# Shaping a helical minibinder against MIC13

The binder covers a largely helical, hydrophobic surface of MIC13, a subunit of the mitochondrial MICOS complex. Tryptophans and aliphatic side chains make up much of this surface, with polar and charged groups among them.

The target sequence is: MNSSFPPLQNVEVSVWVTVLAVIWLHTTCVDQREEWELLEKKAVSWIRAKAGSSLGEIVRAGNELLKSSVDPKVFGL

The starting binder has 84 residues and meets the target with two helices: QKEEEEEEEEEAEEELEELKVLLELLLYIERLMSTFLKKSKDSGKISKDMKTFYEYLKDVIKILKAKIKELKEAMGEEEEEEEA

Predicted complex (target, then binder):
């Protein structure tokens, strides 16, 4: 488990952390969805623009790291 | 020319607004995650991956604040120099 936090080599840390944050919201903060839904929607738009075709791999890695199964459709995949 | 400058200013303003929204989200999450980690420590094990994620979250918040400051300074500095 020595690689829990090396971000993918081609991914900015801010993009990586934002993907993780969105995953965490969907797994842990569902009860407060109305409070964060608008911000999350804008963050996803930003993530898609920055990550491009790498987004699928980033989301898969984030689910593995946080031991979650957030649907990639949350990121428009 | 002037069309390119106008487009660049709009892009900078849009990026600034995007970063401000992103910062708001991450600050919200940082607050919630801090509470979550305290409760998890009191009631059981806390994943090392979650602690590492929380530390990275705080680092990215600092990075976003610095980028926002840089964008504001670039926009202000650009206005002052054009008067010459």
């Amino acid at each position: 488990m020595n690689s829990s936090f090396p971000p993918l080599q081609n991914v900015e840390v801010s993009v990586w952390v934002t993907v993780l944050a969105v995953i965490w919201l969907h797994t842990t903060c569902v009860d407060q969805r109305e409070e964060w839904e608008l911000l999350e929607k804008k963050a996803v738009s930003w993530i898609r623009a920055k990550a491009g075709s790498s987004l699928g791999e980033i989301v898969r890695a984030g689910n593995e790291l946080l031991k979650s199964s957030v649907d990639p459709k949350v990121f428009g995949l | 020319q002037k069309e390119e400058e106008e487009e660049e200013e709009e892009e900078a303003e849009e990026e600034l607004e995007e970063l401000k929204v992103l910062l708001e989200l991450l600050l919200y999450i940082e607050r919630l995650m801090s509470t979550f980690l305290k409760k998890s420590k009191d009631s059981g094990k806390i994943s090392k991956d979650m602690k590492t994620f929380y530390e990275y979250l705080k680092d990215v918040i600092k990075i976003l604040k610095a980028k926002i400051k840089e964008l504001k300074e670039a926009m202000g500095e650009e206005e002052e120099e054009e008067e010459a």

All structures and binding outcomes here come from computation, not experiment. Each variant is built on and compared with the template, the best design so far. Edits always refer to binder residues.

## The surface from target W46 to W24

The first variant combines L19A, L22N and L57R. Binder L22 rests against target T18 and W46, L57 grazes target V17, and L19 has no stable contact. The variant ranks far worse, and the model cannot place it reliably. Putting polar groups where two leucines face the target is the likely cause. The starting design remains the template.

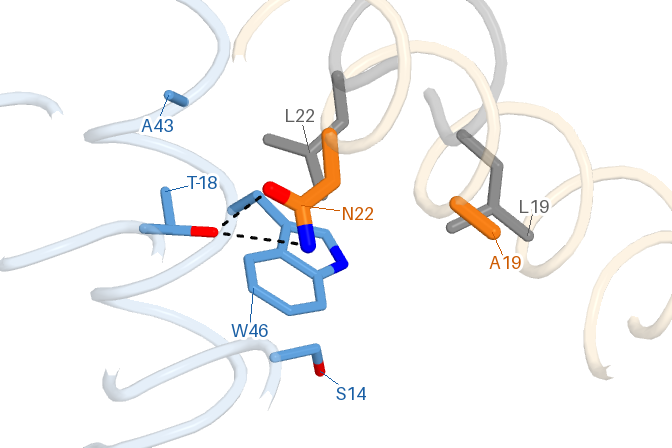
L22N and L19A near target S14, T18, A43 and W46, with old side chains gray, new ones orange and target residues blue. The close-ups each come from a single predicted structure, whose polar contacts are dashed; a bond that most other predictions lack is treated as absent in the text.

Next come I29A and L71Y. Binder I29 touches target A21, W24 and L25, while L71 has no steady partner. This variant comes out ahead in the prediction and becomes the template. A29 keeps only target L25, and Y71 stays unengaged. Binder L25 and Y28 gain packing against target E40 and E35, respectively, suggesting that a smaller residue lets helix 1 settle differently.

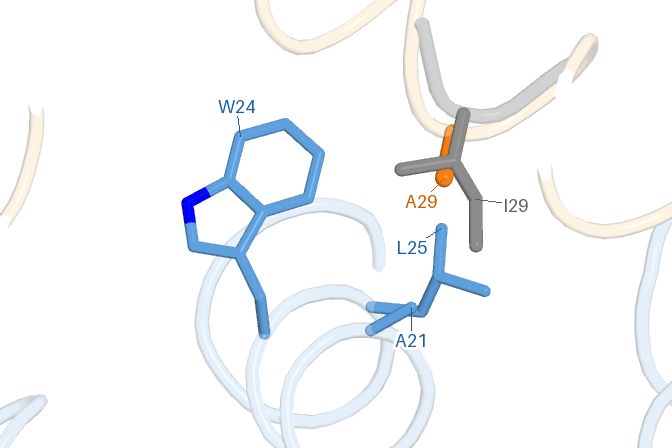
I29A beside target A21, W24 and L25.

L32K and M33L change neighbors that both touch target W24, with L32 also meeting target C29. The pair ranks better, and both edits are carried forward. The old contacts survive, while K32 adds a hydrogen bond to target Q32 and a salt bridge to target E35. Binder Y28 also reaches target L25. Lysine plausibly suits this boundary because its hydrocarbon stem packs like leucine while its charged tip finds polar partners, although M33L may contribute.

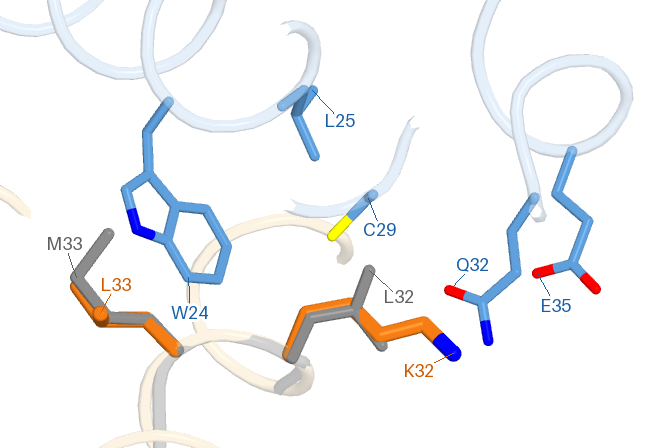
L32K and M33L with target W24, L25, C29, Q32 and E35.

## The hydrophobic patch around target L20 and its rim

The following variant carries L22F, E24D and F53L. In the template, L22 contacts target A43 and W46, E24 contacts target L39, and F53 nestles among target F5, L20, A21, W24 and L66. It scores far below the template, with no dependable bound arrangement. Crowding by the larger F22 is one possible cause.

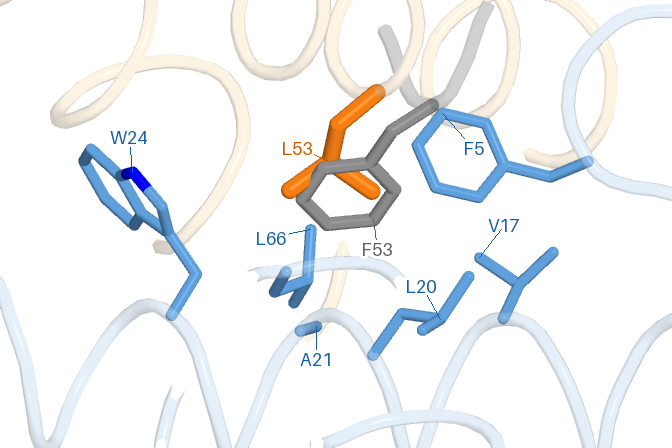
F53L, one of the edits, amid target F5, L20, A21, W24 and L66.

F53L, in that same cluster, is then paired with K67A, which removes a salt bridge to target E12. The ranking is about level, so the template stays. L53 retains target L20 and W24, and A67 brushes target L8. Binder D49 trades target L65 for a salt bridge with target K67, and binder Y56 gains target L20. Leucine seems tolerable here, which points to L22F or E24D in the preceding drop.

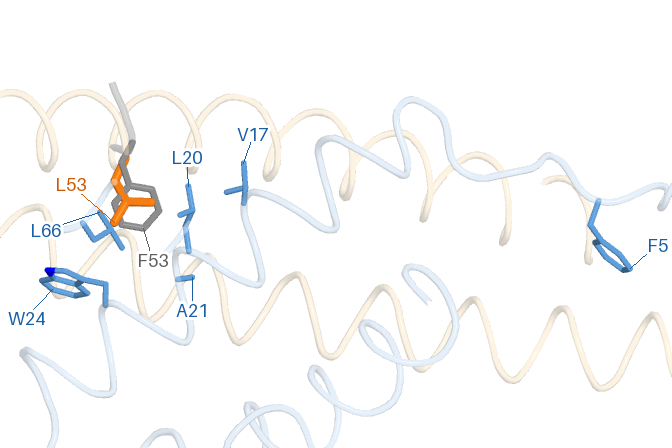
F53L with target F5, V17, L20, A21, W24 and L66.

D49N and Y56I alter helix 2, where D49 lies against target L65 and Y56 against target F5 and V17. The prediction hardly moves, and neither edit is kept. N49 adds a hydrogen bond to the backbone of target L65, while I56 touches target F5, V13 and V17. An aliphatic side chain apparently can stand in for the ring.

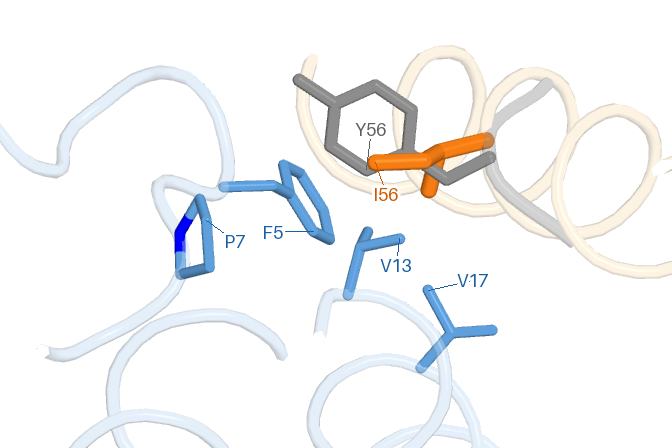
Y56I near target F5, P7, V13 and V17.

Y56L replaces the same tyrosine, now alongside V60N, whose valine meets target V13, S14 and V17. The variant scores about even with the template and is set aside. L56 only skims target W16, V17 and L20, while N60 keeps target V17 and hydrogen-bonds to target S14. That bond and small shifts elsewhere may offset the lost packing.

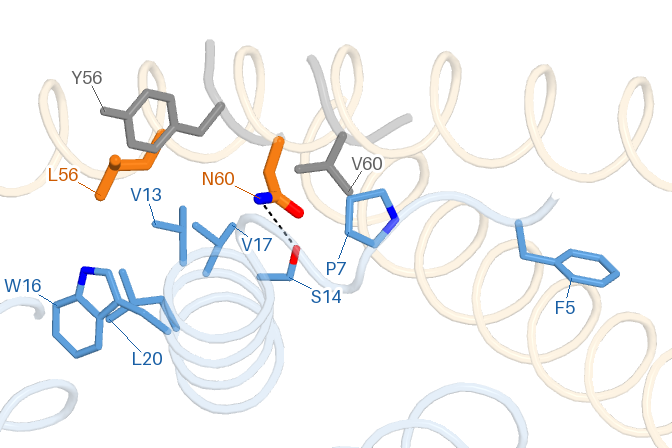
V60N and Y56L with target F5, V13, S14, W16, V17 and L20.

## The target face along binder helix 1

K32S and F53V change both the lysine that reaches target W24, C29, Q32 and E35 and the phenylalanine in the cluster around target L20. The variant ranks worse. S32 hydrogen-bonds to target W24 but loses the other partners, V53 touches only target L20 and L65, and binder F36 leaves target T28. Both replacements are probably too short to span their sites.

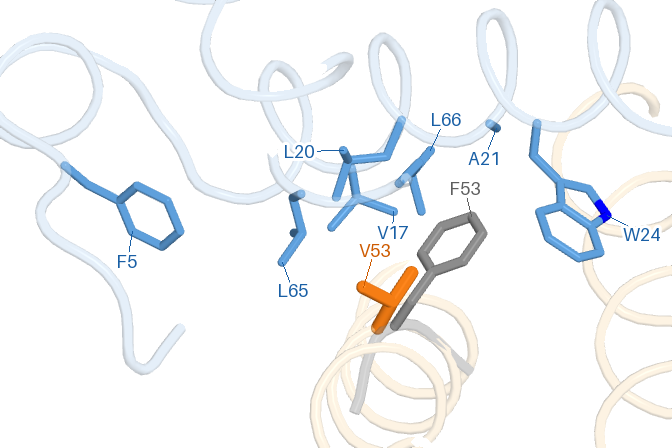
F53V among target F5, L20, A21, W24, L65 and L66.

E18D shortens a side chain lying on target W46, and L33W enlarges one lying on target W24. Together they come out behind in the prediction. Each new residue keeps the same partner, so the contacts do not explain the decline.

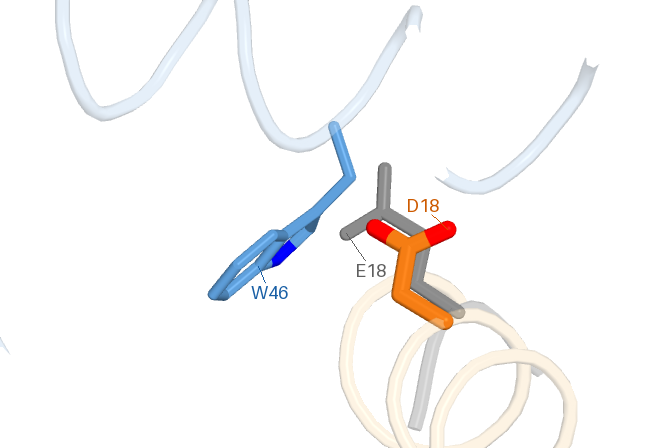
E18D beside target W46.

Another variant joins L25D, K48M and T52A. Binder L25 sits against target L39 and E40, T52 touches target F5, and K48 makes no lasting contact. By the model, it is far less likely to bind, and no reliable complex emerges. L25D is the main suspect, since it would bury a negative charge beside a leucine and a like-charged glutamate.

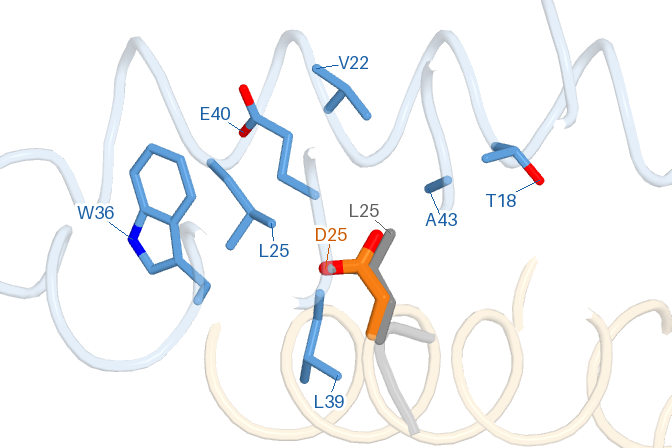
L25D facing target V22, L25, W36, L39, E40 and A43.

L25I, L26Y and L33Q replace three leucines: the first contacts target L39 and E40, the second grazes target T18 and A21, and the third meets target W24. The result scores below the template. I25 touches target L25, L39 and A43, and Q33 stays on target W24. Y26 hydrogen-bonds to target T18 and the backbone of target S14, but binder V21, L22 and L57 lose target L39, A43 and V17, respectively. The new bonds may come at the expense of the surrounding fit.

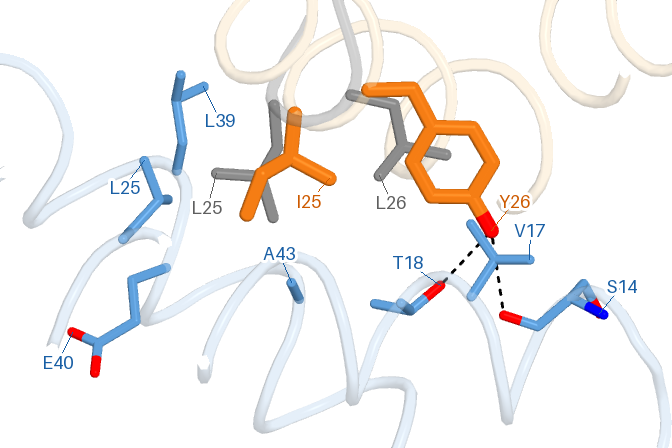
L25I and L26Y with target S14, V17, T18, L25, L39, E40 and A43.

## The interface edges and the polar site at target E35

E24L and D49S remove acidic groups next to target L39 and L65, respectively. The variant ranks about the same, leaving the template in place. Both partners are retained, S49 hydrogen-bonds to the backbone of target L65, and binder M50 gains target L66. Neither negative charge appears essential.

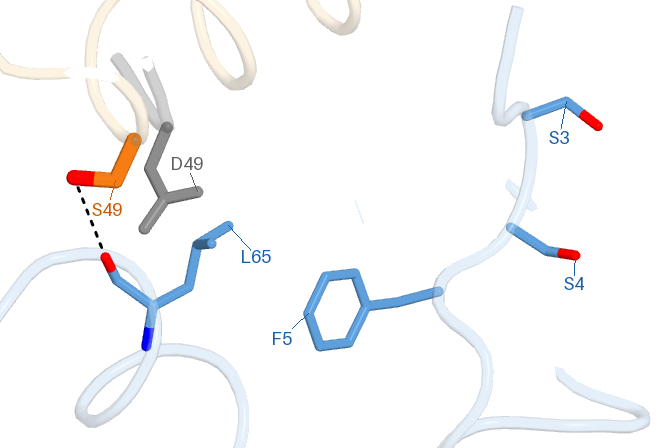
D49S near target S3, S4, F5 and L65.

The next edits are L26K, K32E and D49E. Binder L26 lightly touches target T18 and A21, K32 bonds to target Q32 and E35, and D49 meets target L65. This combination comes out behind. K26 lies against target V17 and hydrogen-bonds to target T18, and E49 keeps its partner, but E32 retains only target C29. Turning an attraction to target E35 into a repulsion is a likely cost.

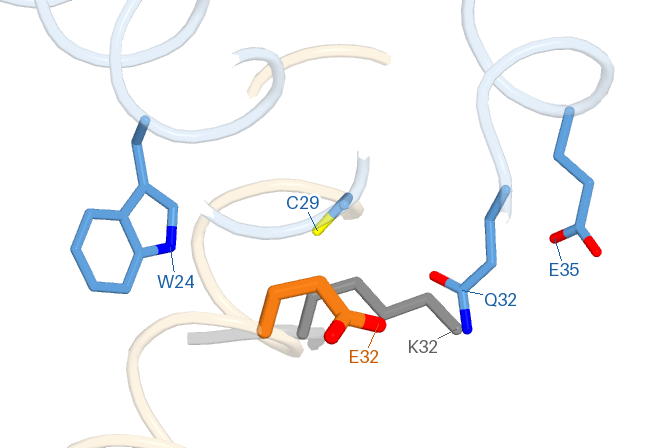
K32E with target W24, C29, Q32 and E35.

L25I, Y28R and K32S follow one face of helix 1. Binder L25 meets target L39 and E40, Y28 lies against target L25 and W36, and both Y28 and K32 bond to target E35. The model rates this variant less likely to bind. I25 adds target L25 and A43, R28 forms a salt bridge with target E35, and S32 hydrogen-bonds to target W24 and T28. These gains apparently cannot replace the tyrosine's packing and the lysine's reach.

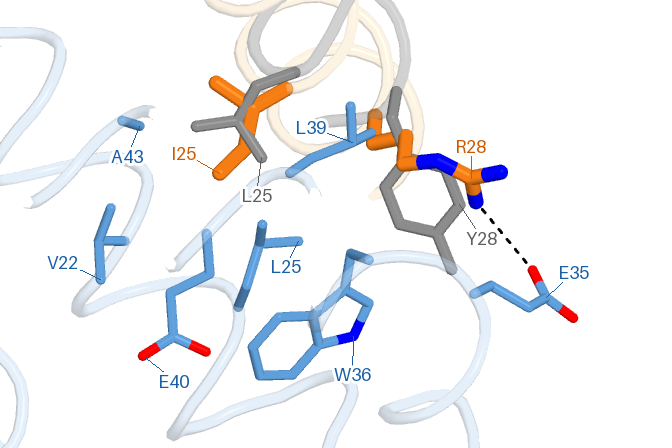
L25I and Y28R near target L25, E35, W36, L39, E40 and A43.

In a variant with L25A, K32L and F36P, the contacts involved are L25 with target L39 and E40, K32 with the polar site, and F36 with target W24 and T28. It ranks far worse, and its position on the target is uncertain. Earlier templates dock with L32, so suspicion falls mostly on alanine leaving a gap and proline disrupting the helix.

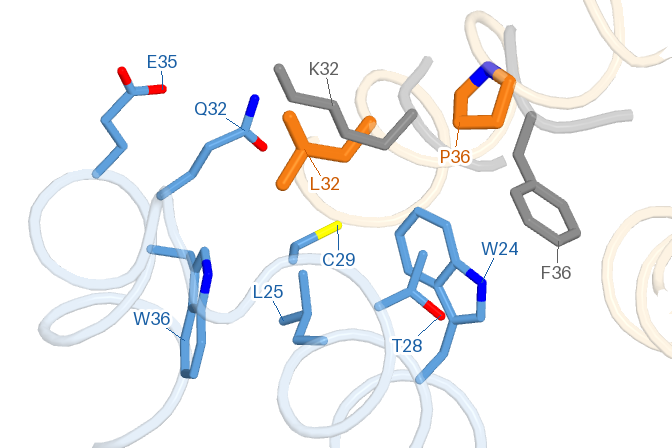
K32L and F36P beside target W24, T28, C29, Q32 and E35.

## The flanks near target F5, L39 and L65

E24M changes the glutamate on target L39, and Y56V changes the tyrosine on target F5 and V17. The prediction is essentially unchanged, and the template is retained. M24 still meets target L39, while V56 keeps only target V17. As in the earlier variants, both positions seem permissive.

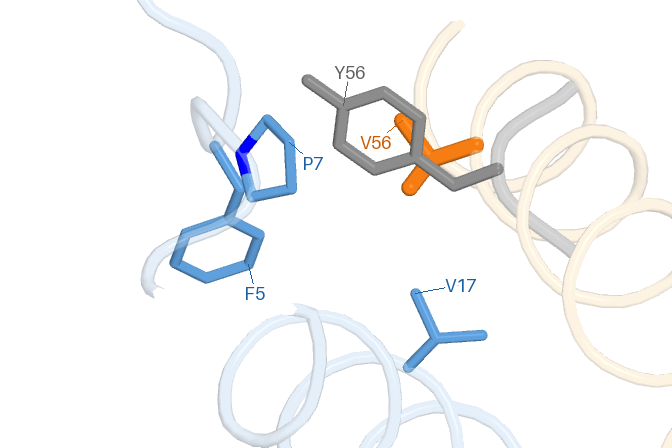
Y56V near target F5, P7 and V17.

L37M, D49G and A74H are made together. Of the old residues, only D49 has a steady partner, target L65. The variant scores above the template and replaces it. G49 just brushes target L65 and L66, M37 and H74 make no stable contact, and binder M50 loses target W24. These contacts do not account for the gain, and no single edit can be credited.

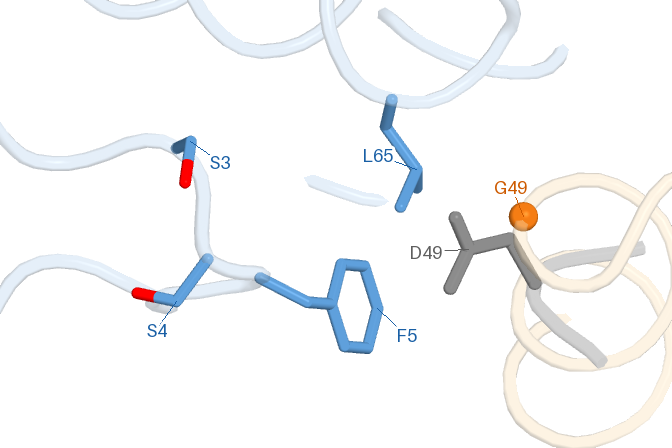
D49G with target S3, S4, F5 and L65.

## The whole interface

This last variant is the best overall and ranks far better than the start in the prediction. It carries I29A, L32K, M33L, L37M, D49G, L71Y and A74H.

Its sequence is: QKEEEEEEEEEAEEELEELKVLLELLLYAERKLSTFMKKSKDSGKISKGMKTFYEYLKDVIKILKAKIKEYKEHMGEEEEEEEA

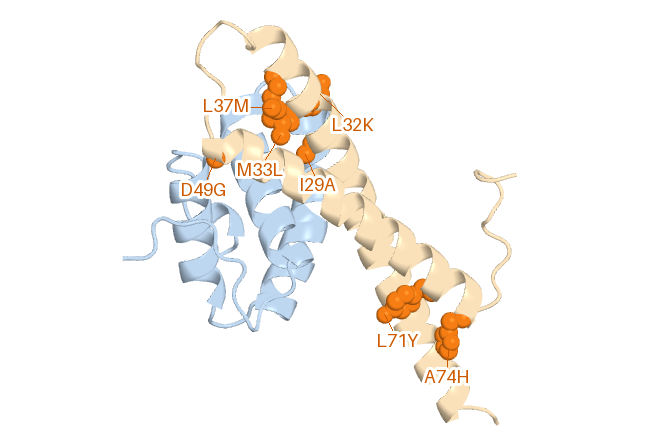
The final complex, with the target pale blue, the binder pale orange and side chains that differ from the start as orange spheres.

The predictions favor a continuous hydrophobic face with a polar anchor. On binder helix 1, leucines suit position 22, against target A43 and W46, and position 25, against target L25, L39 and E40. Binder L33 and F36 cover target W24, with a small residue nearby at 29. Tyrosine at 28 and lysine at 32 supply the anchor, each combining packing with a bond to target E35.

On helix 2, the predictions favor a sizable hydrophobic residue at 53 for target L20 and W24, while binder residues 56, 57 and 60 cover target V17. Positions 24, 49 and 56 accept several kinds of side chain.

Because the edits come in groups, the cautions are inferences. Lower-ranked variants carry polar or bulkier residues at 22, replacements for leucine at 25 or 33, arginine at 28, short or acidic residues at 32, proline at 36, or arginine at 57. By the model, an added hydrogen bond is no assurance of a better design, especially when the packing around it suffers.